The binder covers a surface of helices and loops on its target, a flavodoxin-like domain-containing protein from the Terrabacteria group. Aromatic and methionine side chains lie beside a glycine-rich loop, with charged residues around them. The binder is a 63-residue minibinder made of two helices and a connecting loop. All structures and binding effects described here are computed, not measured.

Target sequence: MSYAILYNSASGNTRSVADALERALAQAGVEVVWGEIRSGGMEDALALAAPADAVLVGFWCDKGSCTPEVADVLAGLAGKRVFLFGTAGFGGAPEYFEQILGRVREHLPEGAEYLGGAMCQGKMGDAVRARYEAMLAKQPGDARIQAMIENFDAARSHPDADDLARIATAAKQALGL

Starting binder sequence: NEAEEKIDKLFKRLMKKLDKFDEKAKKLGLKIWKDGKSGANEFPEIMEEFTNELEEILEEEKQ

Backbone model:
Amino acid sequence: MSYAILYNSASGNTRSVADALERALAQAGVEVVWGEIRSGGMEDALALAAPADAVLVGFWCDKGSCTPEVADVLAGLAGKRVFLFGTAGFGGAPEYFEQILGRVREHLPEGAEYLGGAMCQGKMGDAVRARYEAMLAKQPGDARIQAMIENFDAARSHPDADDLARIATAAKQALGL
Amino acid sequence: NEAEEKIDKLFKRLMKKLDKFDEKAKKLGLKIWKDGKSGANEFPEIMEEFTNELEEILEEEKQ
Repeated sequence: MSYAILYNSASGNTRSVADALERALAQAGVEVVWGEIRSGGMEDALALAAPADAVLVGFWCDKGSCTPEVADVLAGLAGKRVFLFGTAGFGGAPEYFEQILGRVREHLPEGAEYLGGAMCQGKMGDAVRARYEAMLAKQPGDARIQAMIENFDAARSHPDADDLARIATAAKQALGL
Repeated sequence: NEAEEKIDKLFKRLMKKLDKFDEKAKKLGLKIWKDGKSGANEFPEIMEEFTNELEEILEEEKQ
């Protein structure tokens, strides 16, 4: 009946997904509260989640998983139904996203019900591309550095409308909406 | 400058990890550069972590 969306975002990519999910849930006619998970903000985030029947938790890929503040919030969600959403700067294969989701899921306590998750690619800052180009200049023709630049360019448009629609659909399906 | 030294060390660390991963991929017969296959998740993971650390250094430089 009631839902909470909690998210942590560094560059705004995960916030964009959270925004789309809030709109999708509101359009489905459900009560939803929305809040950012900040460093040291576990108590405030869990207070938003306390009255909710289900919680959607958003992360960005940090060290192959999520940030410590997201992990702390996830550990406090016993008794909740949980859907995970996330972003990563690299992508291109479903296996990569599923591996990350699996690691983030491990922070949920036994008493939480995992409903599933979905991820998309997110854009990186322009200064990153400048540094990739500088690296390529030092290692001309390196296929690995070329792949990083290609990924940057592919990620520039993400999260896009197709990403947001796909994740919103997955979340609504997981929630039975 | 200090940020440039951090980025240079980070880049050297990246290249070492990628060289090590390339040796493992060759032994396993994997083609992992553009078309990742089962077991290829290490490549994007290495690059993601490098890029996250690079962004941290660049953000600190703005302060």

Each mutant is made from, and compared with, the reference: the best binder so far, initially the starting design.

What do K34Y and M47A do together? The binder's loop residue Lys34 has no lasting partner, while Met47 in helix 2 rests against target Phe90 and Met148.

Result: The modelled interaction gets stronger, and this mutant becomes the reference. Tyr34 lies against target Ala143 and Arg144, and Ala47 keeps both of methionine's partners, although binder Asn41 loses contacts. The added loop contact or the reduced bulk at 47 may help, but neither is tested alone.

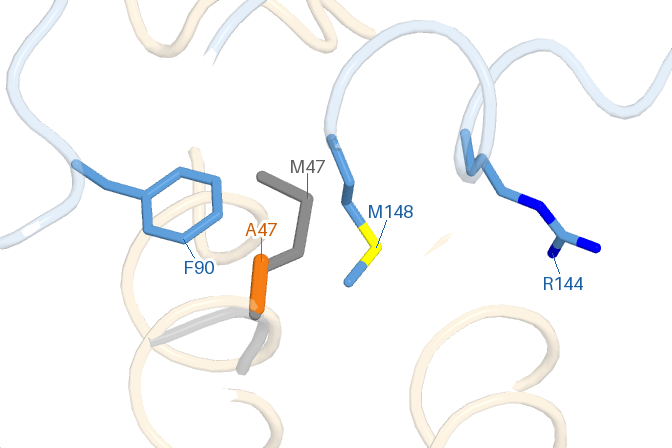
M47A with target Phe90, Arg144 and Met148, showing the old side chain in gray, the new one in orange and target residues in blue. Here and below, any dashes link polar atoms that lie close in one sampled model; the text follows the consensus of the predictions, so the two can differ.

How does helix 2 respond to E45S and E48L? Glu45 forms a salt bridge with target Arg103. Glu48 nestles against target Cys61 and Ala88 through Phe90, hydrogen bonding to Tyr96 and the backbone of Gly89 and Phe90.

Result: By the model, this mutant is far less likely to bind, and it cannot be placed reliably on the target. A carboxylate suits backbone amides and a tyrosine hydroxyl, whereas leucine's side chain cannot hydrogen bond. That loss is a plausible cause, perhaps compounded by removing the salt bridge.

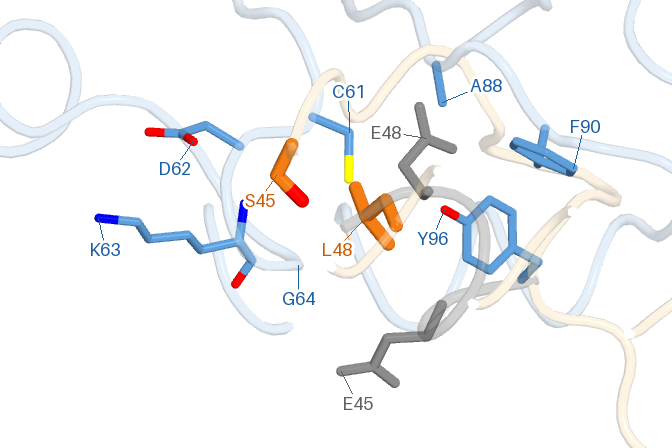
E48L and E45S laid onto the reference pose, with target residues including Cys61, Phe90 and Tyr96.

What follows from M15E and G36L? Met15 in helix 1 grazes target Asp142, Arg144 and Ile145, and the loop's Gly36 just reaches target Ala93.

Result: The pair is predicted to destabilize the complex. Glu15 hydrogen bonds to target Gln139 and Leu36 meets target Phe90 and Asn151, but binder Phe50 loses target Met148. Replacing a flexible glycine may strain the loop enough to outweigh the new contacts.

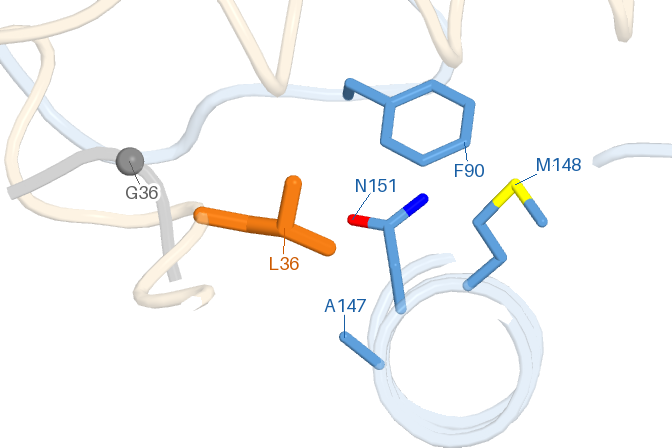
G36L with target Phe90, Ala147, Met148 and Asn151.

What is the effect of E49H and F50L in helix 2? Glu49 touches target Lys63 and hydrogen bonds to the backbone of Lys63 and Gly64. Phe50 sits among target Tyr132, Met135 and Met148.

Result: Predicted binding is about the same, so the reference stays. His49 still touches target Lys63, while Leu50 has no persistent partner. Binder Asn52 gains a hydrogen bond to the Lys63 backbone and Glu56 a salt bridge to its side chain, possibly offsetting the losses.

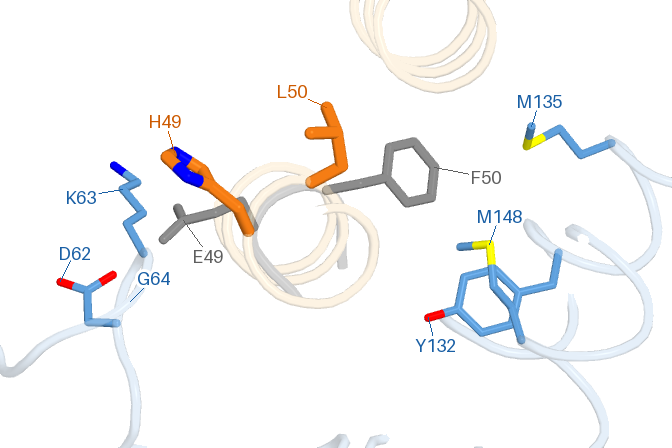
E49H and F50L with target residues including Lys63, Tyr132, Met135 and Met148.

How does a mutant with L18A and Y34E fare? Leu18 in helix 1 and Tyr34 in the loop both lean on target Arg144, and Tyr34 also meets target Ala143.

Result: The modelled interaction gets weaker. Ala18 still reaches target Arg144, now joined by binder Trp33, but Glu34 finds no stable partner and binder Phe43 loses target Ala147. Less hydrophobic bulk at 18 or an unfavorable negative charge at 34 could be responsible.

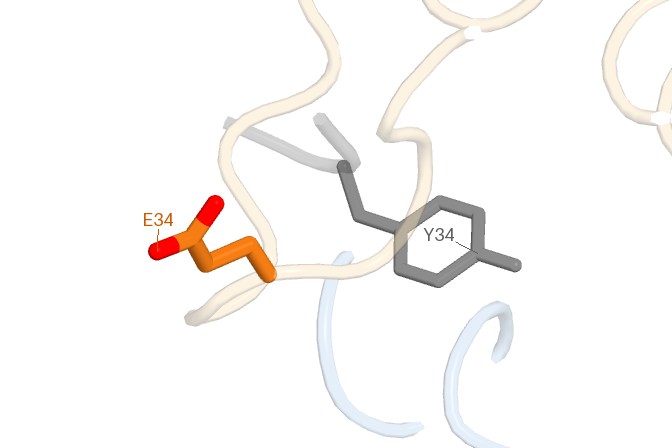
Y34E, with the reference binder laid onto the mutant's pose and no target residue near enough to draw.

What happens with K37P and P44L? Lys37 in the loop brushes target Gly92 and Ala93, and Pro44 in helix 2 rests on target Tyr96.

Result: The complex is predicted to be about as stable as before. Pro37 skims target Glu95, and Leu44 spreads across target Phe90, Gly91 and Tyr96. Binder Asn41 and Thr51 gain contacts, while Tyr34 loses target Arg144. The wider coverage brings no evident benefit.

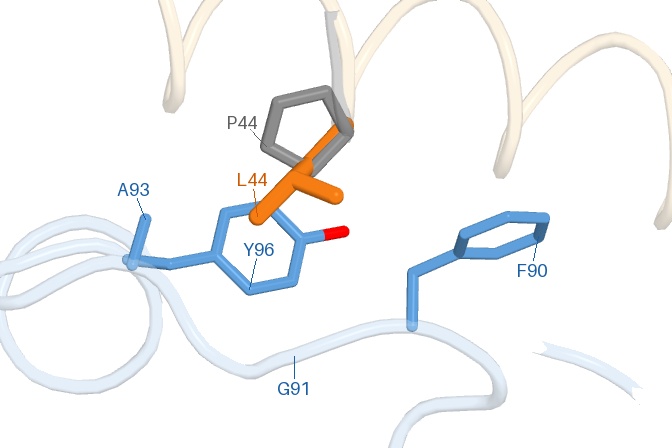
P44L with target Phe90, Gly91, Ala93 and Tyr96.

Where do E48V and N52Y lead? In helix 2, Glu48 hydrogen bonds to target Tyr96 and the Gly89 and Phe90 backbone, and Asn52 to the backbone of target Cys61.

Result: These replacements are predicted to destabilize the complex greatly, leaving no trustworthy binding arrangement. Valine, like leucine, lacks the carboxylate, which strengthens the suspicion that Glu48 is a polar anchor. The bulky Tyr52 may also contribute.

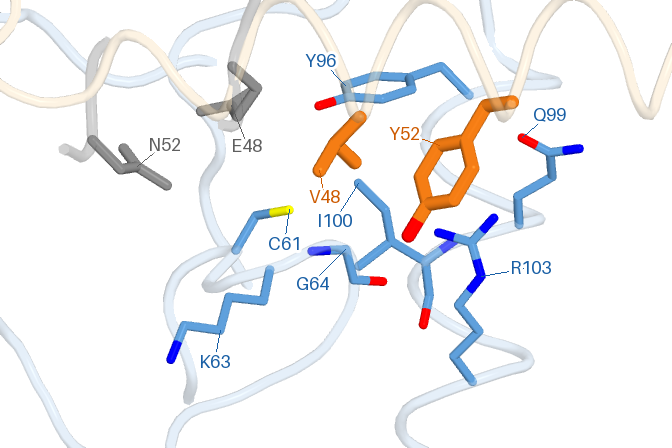
E48V and N52Y laid onto the reference pose, with target residues including Cys61, Lys63 and Tyr96.

What comes of I32T and Y34K in the loop? Ile32 makes no regular contact with the target, whereas Tyr34 lies against target Ala143 and Arg144.

Result: The modelled interaction hardly changes. Neither new side chain holds on to the target, but binder Trp33 settles against target Ala143, Arg144 and Ala147. This neighboring ring may stand in for the tyrosine.

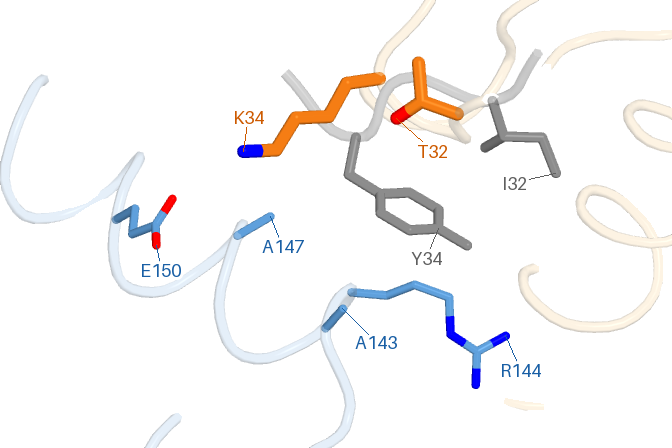
Y34K and I32T with target Ala143, Arg144, Ala147 and Glu150.

How do M15E and E49W compare with the reference? Met15 lightly touches target Asp142, Arg144 and Ile145, and Glu49 hydrogen bonds to the target backbone at Lys63 and Gly64.

Result: By the model, binding is about equally likely. Glu15 again hydrogen bonds to target Gln139. Trp49 loses the backbone bonds but lies along target Lys63, which binder Asn52 and Glu53 now also engage. Tolerance of M15E here points toward G36L as the earlier liability, without proving it.

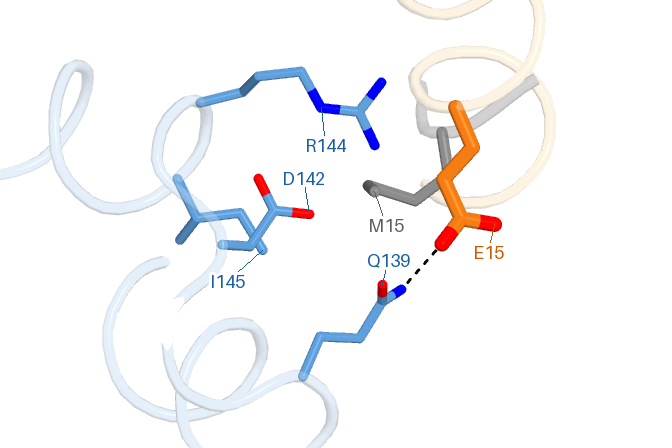
M15E with target Gln139, Asp142, Arg144 and Ile145.

What if E48D and E49T shorten neighboring side chains in helix 2? Glu48 hydrogen bonds to target Gly89, Phe90 and Tyr96, and Glu49 to target Lys63 and Gly64.

Result: Predicted stability is essentially unchanged. Asp48 no longer reaches target Cys61 or Ala88 but preserves the hydrogen bonds, while Thr49 simply touches target Lys63. Set beside the leucine and valine mutants, this suggests that the carboxylate at 48 matters more than chain length.

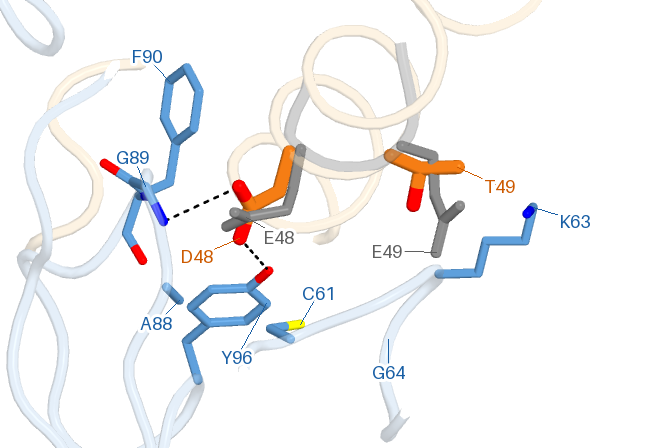
E48D and E49T with target residues including Lys63, Gly89, Phe90 and Tyr96.

What does Y34K do when paired with K37T? In the binder's loop, Tyr34 contacts target Ala143 and Arg144, and Lys37 grazes target Gly92 and Ala93.

Result: The modelled interaction holds level. Neither new residue has a lasting target contact, but binder Asn41 engages target Tyr96 and Gln99. Tyr34 again appears dispensable, hinting that M47A matters more in the first mutant, though the accompanying replacements leave this uncertain.

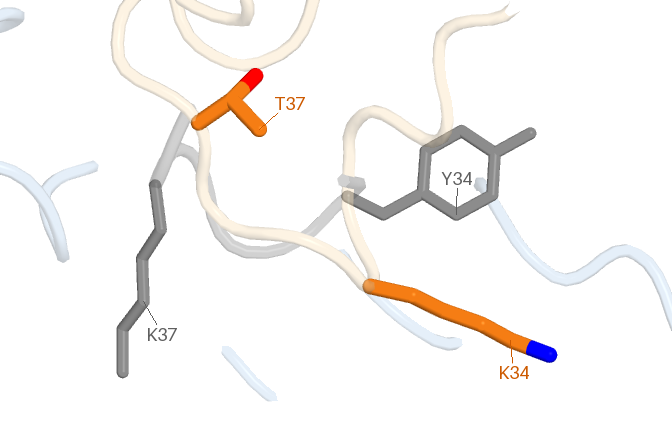
Y34K and K37T, with the reference binder laid onto the mutant's pose and no target residue within drawing range.

How do F50W and T51F affect helix 2? Phe50 contacts target Tyr132, Met135 and Met148. Thr51 touches target Met124 and Val128 and hydrogen bonds to Tyr132.

Result: The modelled interaction gets much weaker. Trp50 loses target Met148, and Phe51 keeps only Met124. Target Phe90 gains binder Phe43 and Pro44 as neighbors but loses its close fit with Glu48, and binder Phe11 leaves target Ile145. The larger rings probably disturb a snug fit, and the missing hydroxyl at 51 may add to the cost.

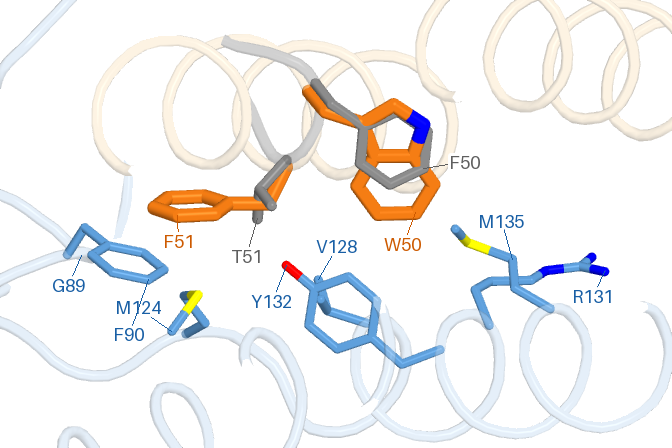
T51F and F50W with target residues including Met124, Val128, Tyr132 and Met135.

What do D8S and L54I bring? Asp8 in helix 1 forms a salt bridge with target Lys138, and Leu54 in helix 2 lies against target Val128 and Arg131.

Result: This mutant is less likely to bind, by the model. Ser8 loses the salt bridge, and Ile54 retains only target Arg131. Either the missing charge or isoleucine's branching close to the backbone, which changes its reach, could explain the decline.

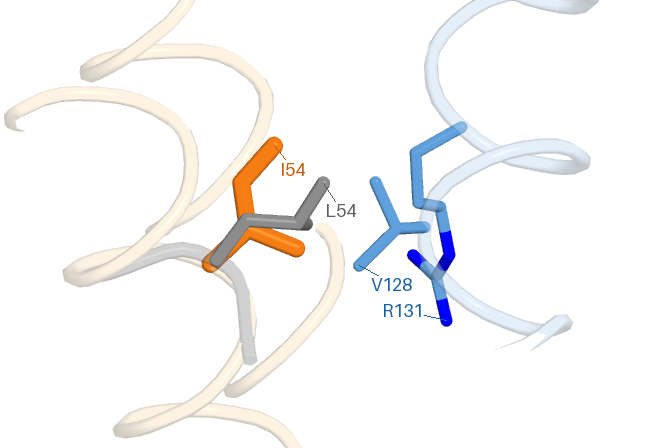
L54I with target Val128 and Arg131.

What is the outcome of A47F and N52R in helix 2? Ala47 sits against target Phe90 and Met148, and Asn52 hydrogen bonds to the backbone of target Cys61.

Result: The model predicts a less stable complex. Phe47 additionally reaches target Met124, Tyr132 and Asn151, while Arg52 trades the hydrogen bond for contact with target Trp60. Binder Phe11, Phe43 and Thr51 lose target Ile145, Arg144 and Val128, respectively. The ring may act as a wedge, although the lost bond could also matter.

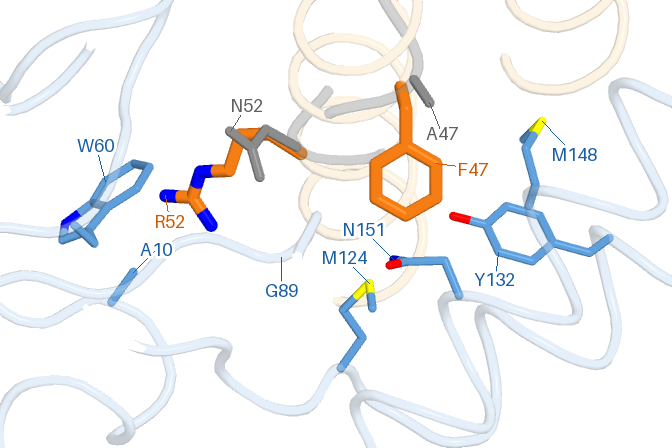
A47F and N52R with target residues including Trp60, Met124, Tyr132 and Met148.

How do P44R and A47G play out? Along helix 2, Pro44 touches target Tyr96, and Ala47 touches target Phe90 and Met148.

Result: Little changes in predicted binding. Arg44 stretches along target Phe90 and Tyr96 and hydrogen bonds to the Gly91 backbone, while Gly47 only skims alanine's partners. Gains at 44, with new contacts from binder Asn41 and Glu45, may balance the lost methyl group.

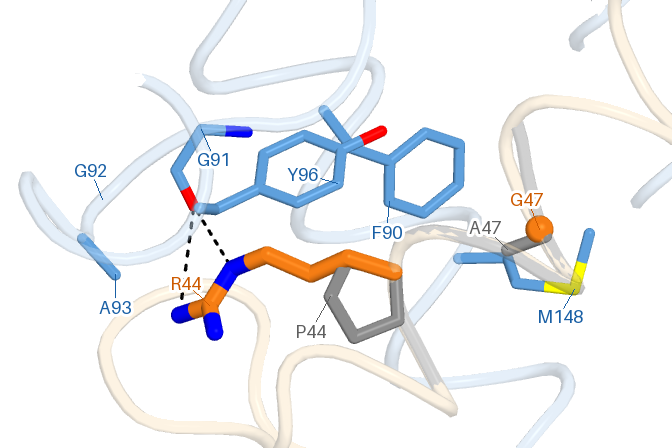
P44R and A47G with target residues including Phe90, Gly91, Tyr96 and Met148.

What about D35K in the loop and N41P in helix 2? In the reference, neither Asp35 nor Asn41 keeps a consistent contact with the target.

Result: The pair is predicted to stabilize the complex, and this mutant becomes the reference. Lys35 forms a salt bridge with target Glu150, Pro41 fits against target Glu95, Tyr96 and Gln99, and binder Pro44 gains target Phe90. The charge reversal plausibly suits its acidic neighbor, and proline may steady the start of the helix, but their contributions are not separated.

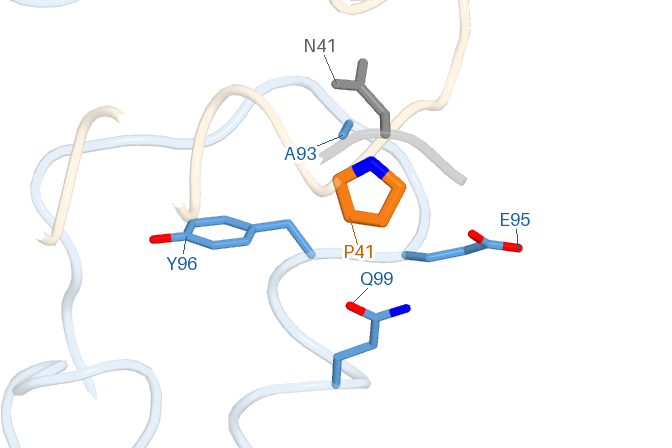
N41P with target Ala93, Glu95, Tyr96 and Gln99.

What do I32V and K37A do to this reference? Neither loop residue, Ile32 or Lys37, now has a lasting target partner.

Result: The modelled interaction is about as strong as before, and the reference stays. Val32 remains unengaged. The Ala37 backbone hydrogen bonds to that of target Gly92, while binder Lys35 loses its bridge to target Glu150, so the effects may cancel.

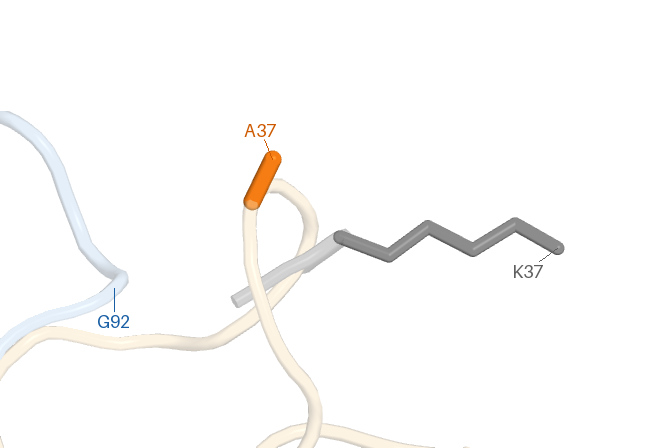
K37A with target Gly92.

The best design overall carries K34Y, D35K, N41P and M47A. By the model, it is far more likely to bind than the starting design, and its interface is predicted with confidence.

Final binder sequence: NEAEEKIDKLFKRLMKKLDKFDEKAKKLGLKIWYKGKSGAPEFPEIAEEFTNELEEILEEEKQ

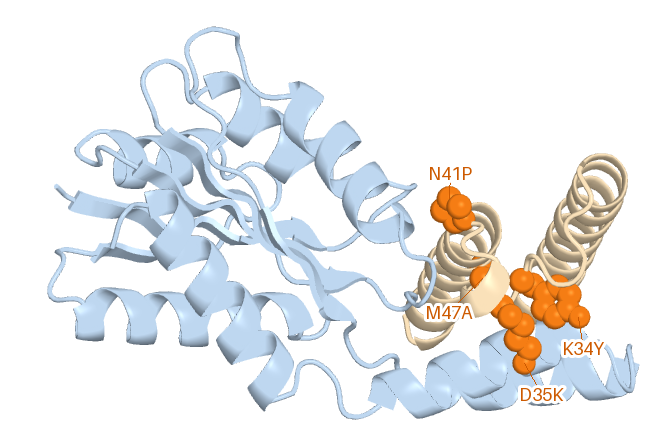
The whole final complex, with the target pale blue, the binder pale orange and side chains that differ from the start as orange spheres.

The predictions favor a binder with a carboxylate at 48, either glutamate or aspartate, to meet target Tyr96 and the backbone of Gly89 and Phe90. Nearby, they favor a small residue at 47 against target Phe90 and Met148, and compact hydrogen-bonding side chains at 51 and 52 for target Tyr132 and Cys61. Proline at 41 and lysine at 35 are favored as a pair. Because the replacements come in pairs, preferences at single positions remain inferences.

Around this center, the favored design lays Phe11, Phe43, Phe50 and Leu54 against the target's helices. Its acidic Glu4, Asp8 and Glu45 pair with target Arg131, Lys138 and Arg103, and Asp19 and Asp22 with target Arg144, though several of these contacts go untested. Binder positions 32, 37, 44 and 49 appear tolerant. The predictions argue against hydrophobic side chains at 48, larger rings at 47, 50 and 51, and probably bulk at 36. They also disfavor L18A with Y34E, and D8S with L54I. On this surface, they reward preserved polar anchors and a close fit over simply touching more of the target.